Scientist: The target is a DUF5615 domain-containing protein from Pyrodictiaceae.

Target sequence: MARCLWLDGSLLKACRVLRARLEPLGVRVVCRSGLPDRAIDYMASRAGCAVATTDQRIVRATMQACWAKIPQGYAERKSARDLATHILKQLRRQCSWGR

Starting binder: MEEETEEEREKRRRFREIFDSSPEFSRVFFSSLIELDKVIERYKGTLSIEELRELLRESFKKELPKIKNLSEEEKDLLLEFLEIYLEVRVQ

Structure prediction before any mutation:
Amino acid sequence: MARCLWLDGSLLKACRVLRARLEPLGVRVVCRSGLPDRAIDYMASRAGCAVATTDQRIVRATMQACWAKIPQGYAERKSARDLATHILKQLRRQCSWGR
Amino acid sequence: MEEETEEEREKRRRFREIFDSSPEFSRVFFSSLIELDKVIERYKGTLSIEELRELLRESFKKELPKIKNLSEEEKDLLLEFLEIYLEVRVQ
């Protein structure tokens, strides 16, 4: 089943690694930033994307798409590969992604 | 790794500022997304993504004059972000 992942701008350093891992499996990775949360939520929901973000203020219950939260400190300090692995782990935990 | 130019970062910051400060712009933005969804659903499986992009640009030129109170900068930003949605939605 095709899936989609939208990466918030603070996670863009993991973009290339996530595309390399996910696109061969038919999973799209959107590496776009700067849109308001409401706009991202609408777009991601309609496109079948989960959203990965570092914004801890997100209230997941109010969102149409599934938003997985990543600690900001982790995003800043880890390599692109370690961050990509962590993002996938959190998508599995928080958004029930199978891998 | 794909990297943003400084111009792209500034453009996104302006979009967010306008979106947050202008209820009219945000209303037009969501209305435009809803209309784009209808176009995508109508032609999905019939047109390629490049054909849909061309259709979006043509429709935008015809429909934008009907949306009052938007500057040319606001119209350009709207189109740019609608194209982002098209890319996300059609894949």
């Amino acid at each position: 089943m095709a899936r989609c992942l939208w990466l918030d701008g603070s996670l863009l350093k993991a973009c290339r690694v996530l595309r390399a891992r996910l696109e061969p499996l038919g999973v799209r990775v959107v590496c776009r930033s700067g849109l308001p949360d409401r706009a991202i939520d609408y777009m991601a929901s309609r496109a079948g994307c989960a959203v990965a973000t570092t914004d801890q203020r997100i209230v997941r219950a109010t969102m149409q798409a599934c938003w997985a939260k990543i600690p900001q400190g982790y995003a800043e300090r880890k390599s692109a590969r370690d961050l990509a692995t962590h993002i996938l782990k959190q998508l599995r935990r928080q958004c029930s992604w199978g891998r | 790794m794909e990297e943003e130019t400084e111009e792209e970062r500034e453009k996104r910051r302006r979009f967010r500022e306008i979106f947050d400060s202008s209820p009219e712009f945000s209303r037009v933005f969501f209305s435009s997304l809803i209309e784009l969804d209808k176009v995508i659903e109508r032609y999905k499986g019939t047109l390629s993504i490049e054909e849909l992009r061309e259709l979006l640009r043509e429709s935008f030129k015809k429909e934008l004059p009907k949306i009052k109170n938007l500057s040319e900068e606001e119209k350009d930003l709207l189109l740019e972000f609608l194209e982002i949605y098209l890319e996300v939605r059609v894949q």

All structures and changes in binding here are predictions, not measurements.

The first trial is S26D+Y85L. Binder Ser26 grazes target Arg38, while Tyr85 packs against target Met43 and Arg46. Beneficial, detrimental or neutral?

Colleague: Detrimental, as predicted, so we keep the starting design. The variant has no reliable pose, leaving no contacts to explain the loss.

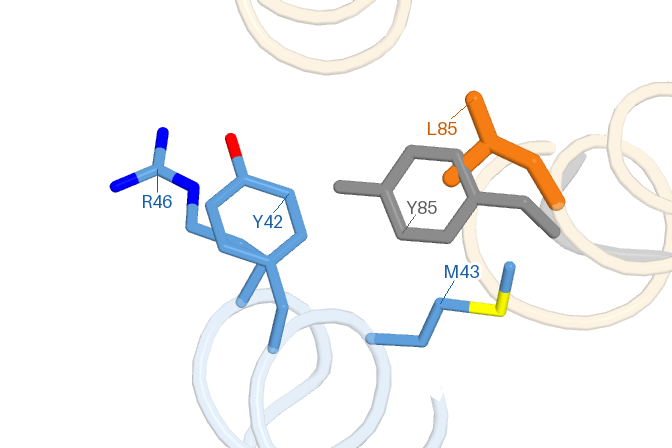
Y85L beside target Tyr42, Met43 and Arg46, with the old side chain gray, the new one orange and target residues blue. These views use one predicted model apiece and draw its polar contacts as dashes; a bond that most other predictions lack is treated as absent in the text.

Scientist: Binder Glu2, in the opening loop, forms a salt bridge with target Arg19. Can E2R out-bind the starting design?

Colleague: No, it ties in the prediction and is dropped. Arg2 finds no lasting partner, suggesting the bridge contributes little.

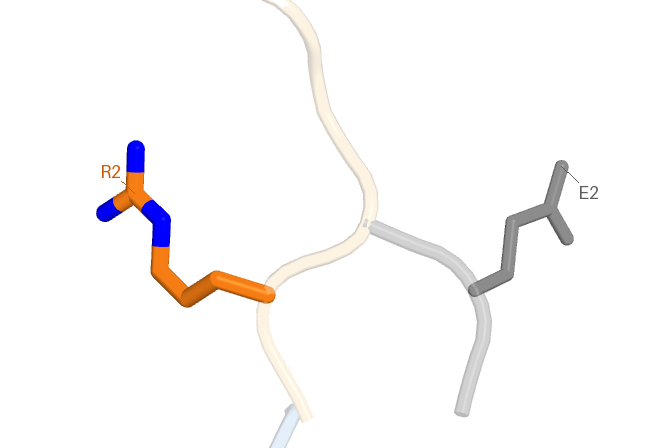
E2R, with the old binder overlaid on the new pose and no target residue close enough to draw.

Scientist: Binder Ile34, in helix 2, brushes target Tyr42, and Tyr85, in helix 4, rests on Met43 and Arg46. Does I34E+Y85F lose affinity?

Colleague: No, predicted affinity rises greatly, making this the best design so far. Phe85 keeps the same partners, Glu34 only brushes Tyr42, and binder Asp37 loses its hydrogen bond to that tyrosine. Shedding a hydroxyl may ease burial against methionine, or glutamate may suit the arginine-rich surface, but neither substitution is isolated.

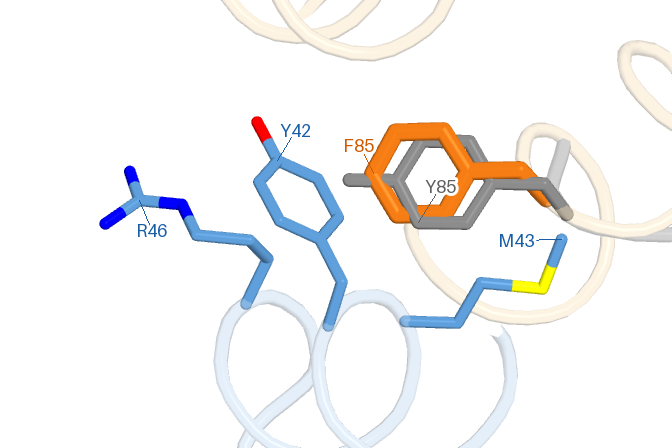
Y85F beside target Tyr42, Met43 and Arg46.

Scientist: Binder Arg12, in helix 1, hydrogen-bonds to target Ser33 and lies against it and Gly34. What is the verdict on R12S?

Colleague: Favourable; predicted binding goes up, and we carry it forward. Ser12 hydrogen-bonds to target Arg32 and the Ser33 backbone, and packs on Gly34 and Leu35. A small polar residue probably fits this loop better, although helix 4 gives up some contacts.

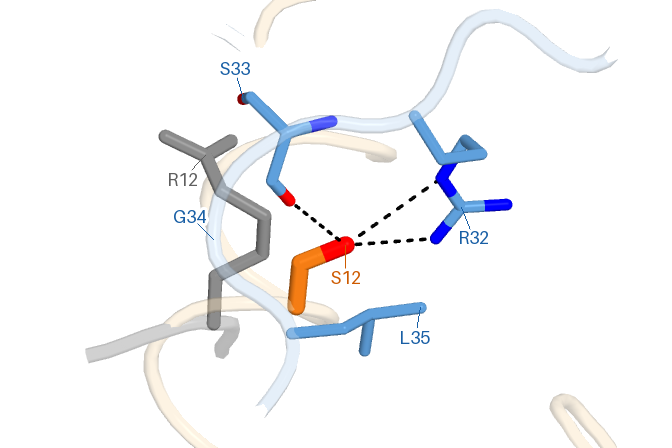
R12S beside target Arg32, Ser33, Gly34 and Leu35.

Scientist: Binder Lys44 sits in a loop without steady target contact. Which label fits K44R?

Colleague: Neutral in the prediction, so it is not kept. Arginine preserves the charge and likewise stays unengaged.

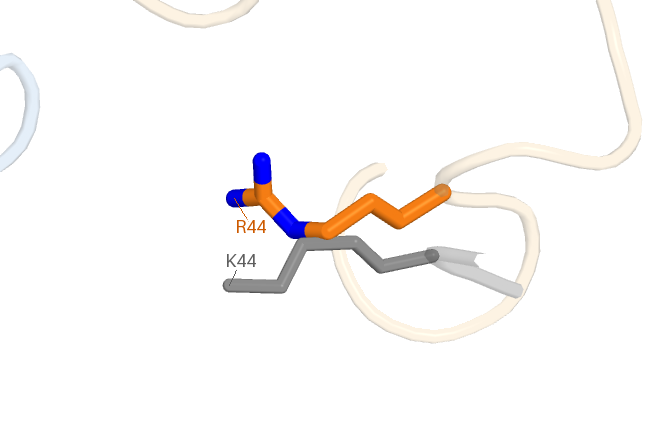
K44R, with no target residue close enough to draw.

Scientist: Binder Glu8, in helix 1, packs on target Arg32 and makes a backbone hydrogen bond with it. Phe85 lies on Met43 and Arg46. Can E8K+F85Y beat the best design so far?

Colleague: No, it is predicted to fall far short and is discarded. Lys8 hardly reaches Arg32, and the binder's opening loop loses packing, while Tyr85 keeps the same partners. Charge repulsion could be responsible, as could the restored hydroxyl.

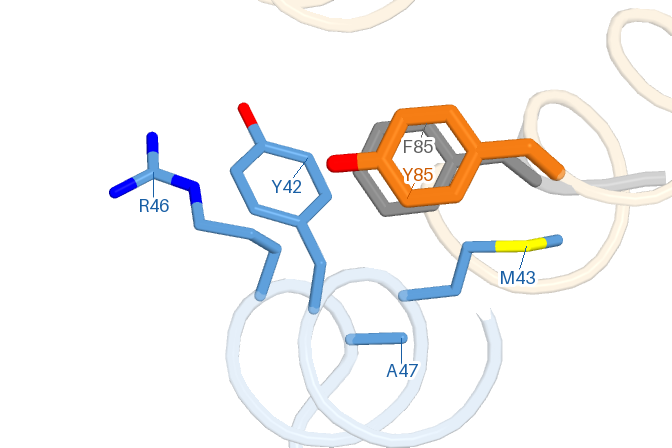
F85Y beside target Tyr42, Met43, Arg46 and Ala47.

Scientist: In binder helix 1, Arg9 skims target Ser33 and Arg13 has no stable partner. Does R9K+R13K cost affinity?

Colleague: No, predicted affinity is preserved, though the pair is not adopted. Both lysines remain as peripheral as the arginines.

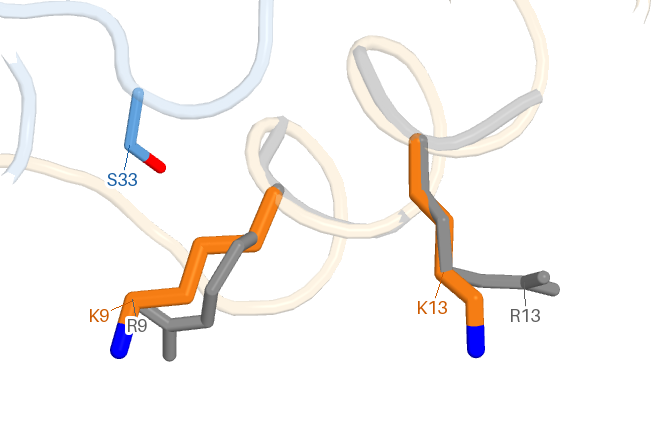
R9K+R13K near target Ser33.

Scientist: Binder Glu2 now just grazes target Arg16, and Arg9 still skims Ser33. Your verdict on E2N+R9F?

Colleague: Neutral; computed binding is flat, so we leave it. Asn2 has no steady contact and Phe9 only skims Ser33, apparently finding nowhere to bury its ring.

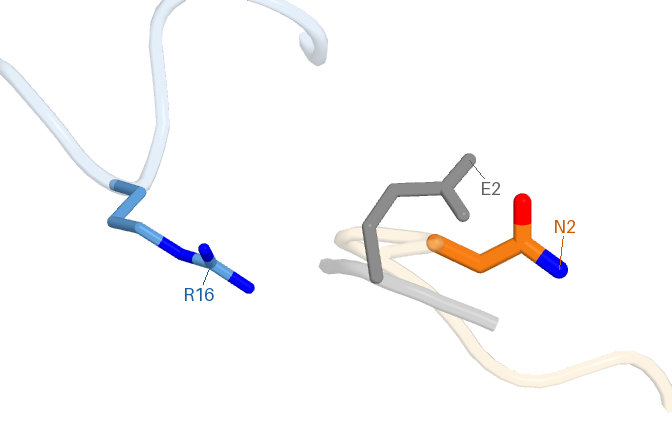
E2N near target Arg16.

Scientist: Binder Arg16, in helix 1, hydrogen-bonds to the backbone of target Gly34 and Leu35 and packs on Pro36. How would you label R16M?

Colleague: Detrimental in the model, so arginine stays. Methionine packs on all three residues but loses the hydrogen bonds, and binder Phe19 and Phe29 lose some packing. This loop's exposed backbone may prefer a polar, positive neighbour.

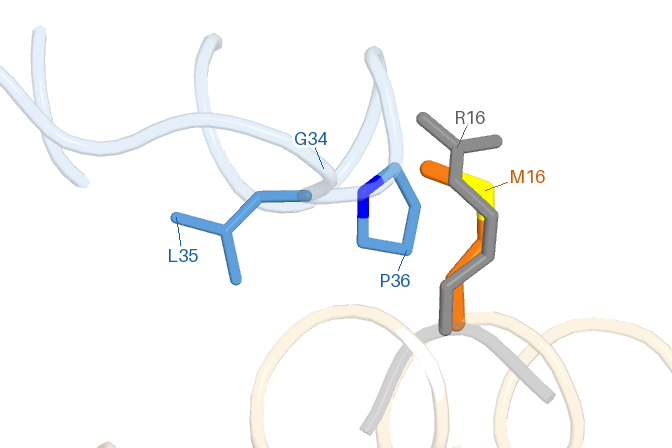
R16M beside target Gly34, Leu35 and Pro36.

Scientist: Binder Asp37, in helix 2, forms a salt bridge with target Arg46. Phe81, in helix 4, packs on target Arg32 and Leu35. Can D37N+F81V out-bind the best design so far?

Colleague: Yes, it is predicted to, and it takes over. Asn37 only grazes Arg46, but binder Glu34 picks up that salt bridge and hydrogen-bonds to Tyr42. Val81 packs on Met43. Less bulk may let the helices settle differently, though the credit belongs to the pair.

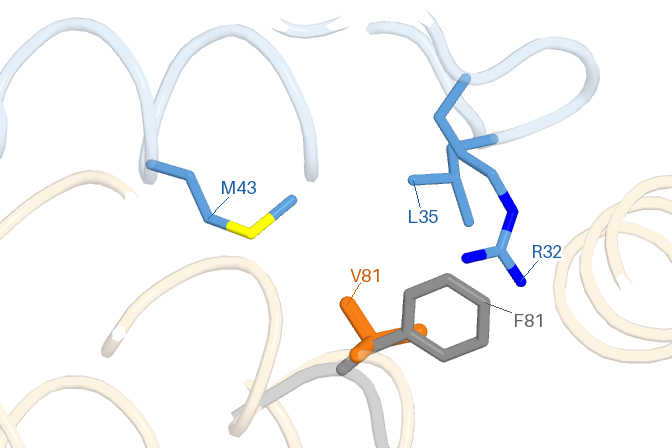
F81V with target Arg32, Leu35 and Met43.

Scientist: Binder Phe19, in helix 1, covers target Pro36, Arg38 and Ala39, while Glu34 holds Tyr42 and Arg46. Does F19L+E34Q lose affinity?

Colleague: Yes, predicted affinity is lost, so both are rejected. Leu19 reaches only Pro36. Gln34 still packs on Tyr42 but has neither the hydrogen bond nor the salt bridge. The smaller surface, the missing charge or both could explain it.

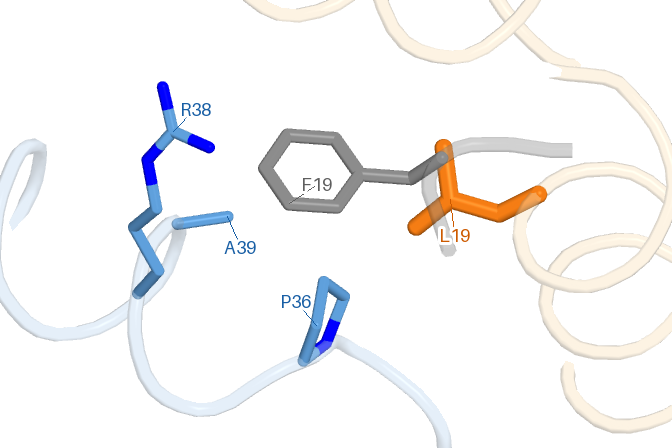
F19L with target Pro36, Arg38 and Ala39.

Scientist: Binder Arg13 still has no regular target contact. What is the verdict on R13K alone?

Colleague: Neutral; expected binding is flat, and arginine remains. Lysine finds no partner either.

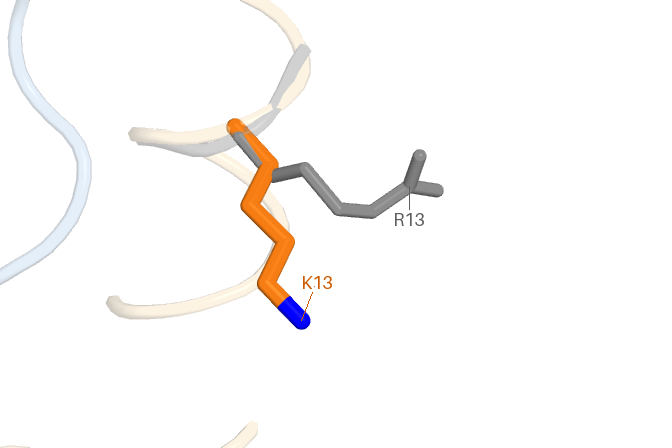
R13K, with no target residue close enough to draw.

Scientist: Binder Ser12 hydrogen-bonds to target Arg32 and Ser33, and the terminal Gln91 lightly touches target Arg3 and Gly26. Is S12A+Q91D beneficial, detrimental or neutral?

Colleague: Detrimental, by prediction, and it is set aside. The pose shifts, Ala12 retains only packing on Gly34, and Asp91 grazes target Arg28. Losing the serine hydroxyl is a plausible cause, but Asp91 may share the blame.

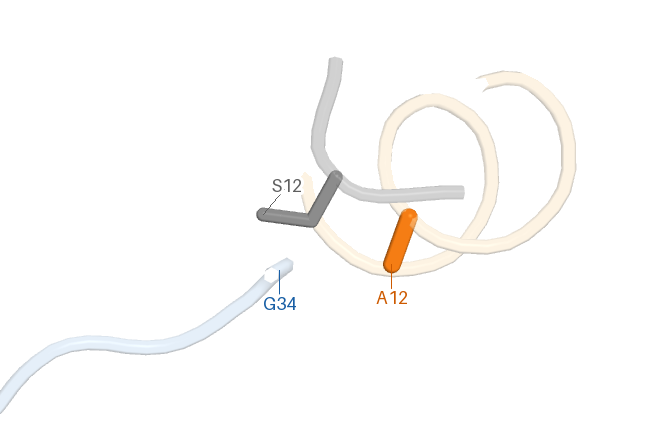
S12A beside target Gly34, with the old binder overlaid on the new pose.

Scientist: Binder Glu4, in the opening loop, packs on target Leu12 and hydrogen-bonds to Ser33, while Glu8 engages Arg32. Can E4V+E8S do better?

Colleague: No, modelled binding falls short, so the glutamates stay. Val4 hardly meets Leu12, Ser8 has no steady contact, and binder Ser12 loses its hydrogen bonds. These polar contacts probably support one another.

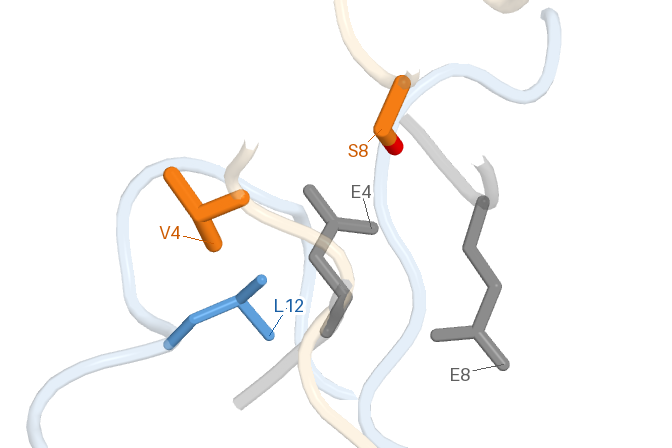
E4V+E8S near target Leu12, with the old binder overlaid on the new pose.

Scientist: In binder helix 4, Ile84 packs on target Trp6 and Arg32. Arg89 hydrogen-bonds to the target's Arg46 backbone and rests on Ala47. Does I84A+R89L weaken binding?

Colleague: Yes, predicted affinity drops sharply, and the pair is discarded. Ala84 loses Trp6 and scarcely reaches Arg32. Leu89 packs on Arg46 and Ala47 but cannot replace the hydrogen bond, and binder Glu4 loses contacts too. A gap beside the tryptophan or the missing bond could each matter.

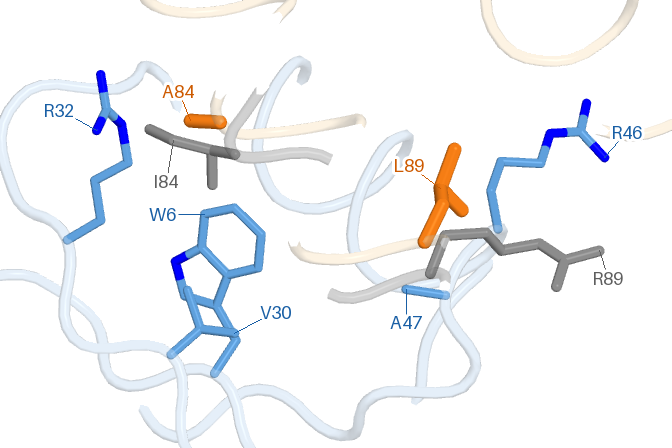
I84A+R89L with target Trp6, Val30, Arg32, Arg46 and Ala47.

Scientist: Binder Arg16 now hydrogen-bonds to the target's Gly34 backbone and packs on Gly34 and Pro36. Your verdict on R16K?

Colleague: Neutral; predicted binding is flat, and it is not adopted. Lys16 keeps only the Pro36 packing. Since lysine ties without a hydrogen bond whereas methionine fares worse, positive charge may matter more than that bond.

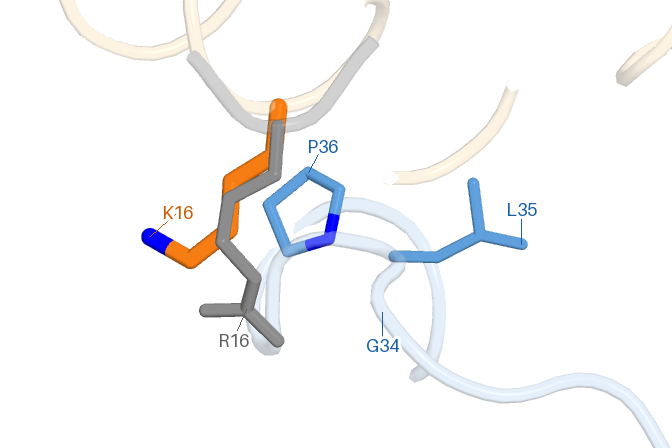
R16K beside target Gly34, Leu35 and Pro36.

Scientist: Which design is best overall?

Colleague: The one carrying R12S+I34E+D37N+F81V+Y85F. It is predicted to bind far better than the start, with a confidently modelled interface.

Final binder: MEEETEEEREKSRRFREIFDSSPEFSRVFFSSLEELNKVIERYKGTLSIEELRELLRESFKKELPKIKNLSEEEKDLLLEVLEIFLEVRVQ

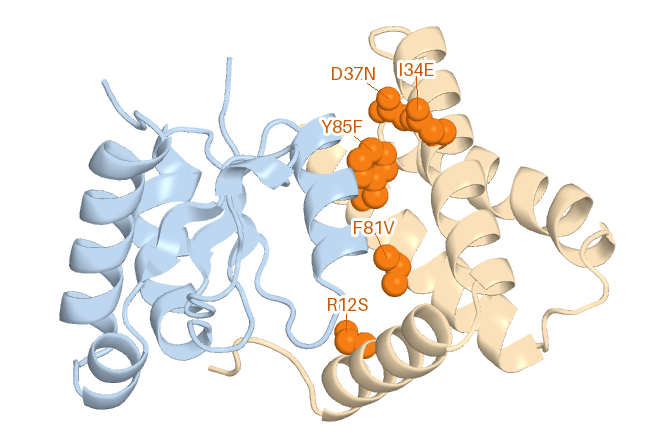
The final complex, with the target pale blue, the binder pale orange and side chains differing from the start as orange spheres.

Scientist: What does this target want from a binder?

Colleague: The predictions favor a hydrophobic face edged with polar contacts. Binder Phe15, Phe19, Phe29, Phe30, Leu33, Val81 and Phe85 cover the target from Leu35 to Arg46, while Ile84 and Val88 pack on its strands. Against the target loop beginning at Arg32, they favor a small hydrogen-bonding residue at binder position 12, glutamates at 4 and 8, and a positive side chain at 16. Binder Glu34 suits target Tyr42 and Arg46, and Arg89 meets the Arg46 backbone. Binder positions 2, 9, 13 and 44 tolerate the substitutions tried.

They argue against methionine at 16 and, with less certainty because these substitutions come in pairs, against shrinking Phe19 or Ile84, putting tyrosine or leucine at 85, placing lysine at 8, or stripping the polar groups from 4, 12, 34 and 89.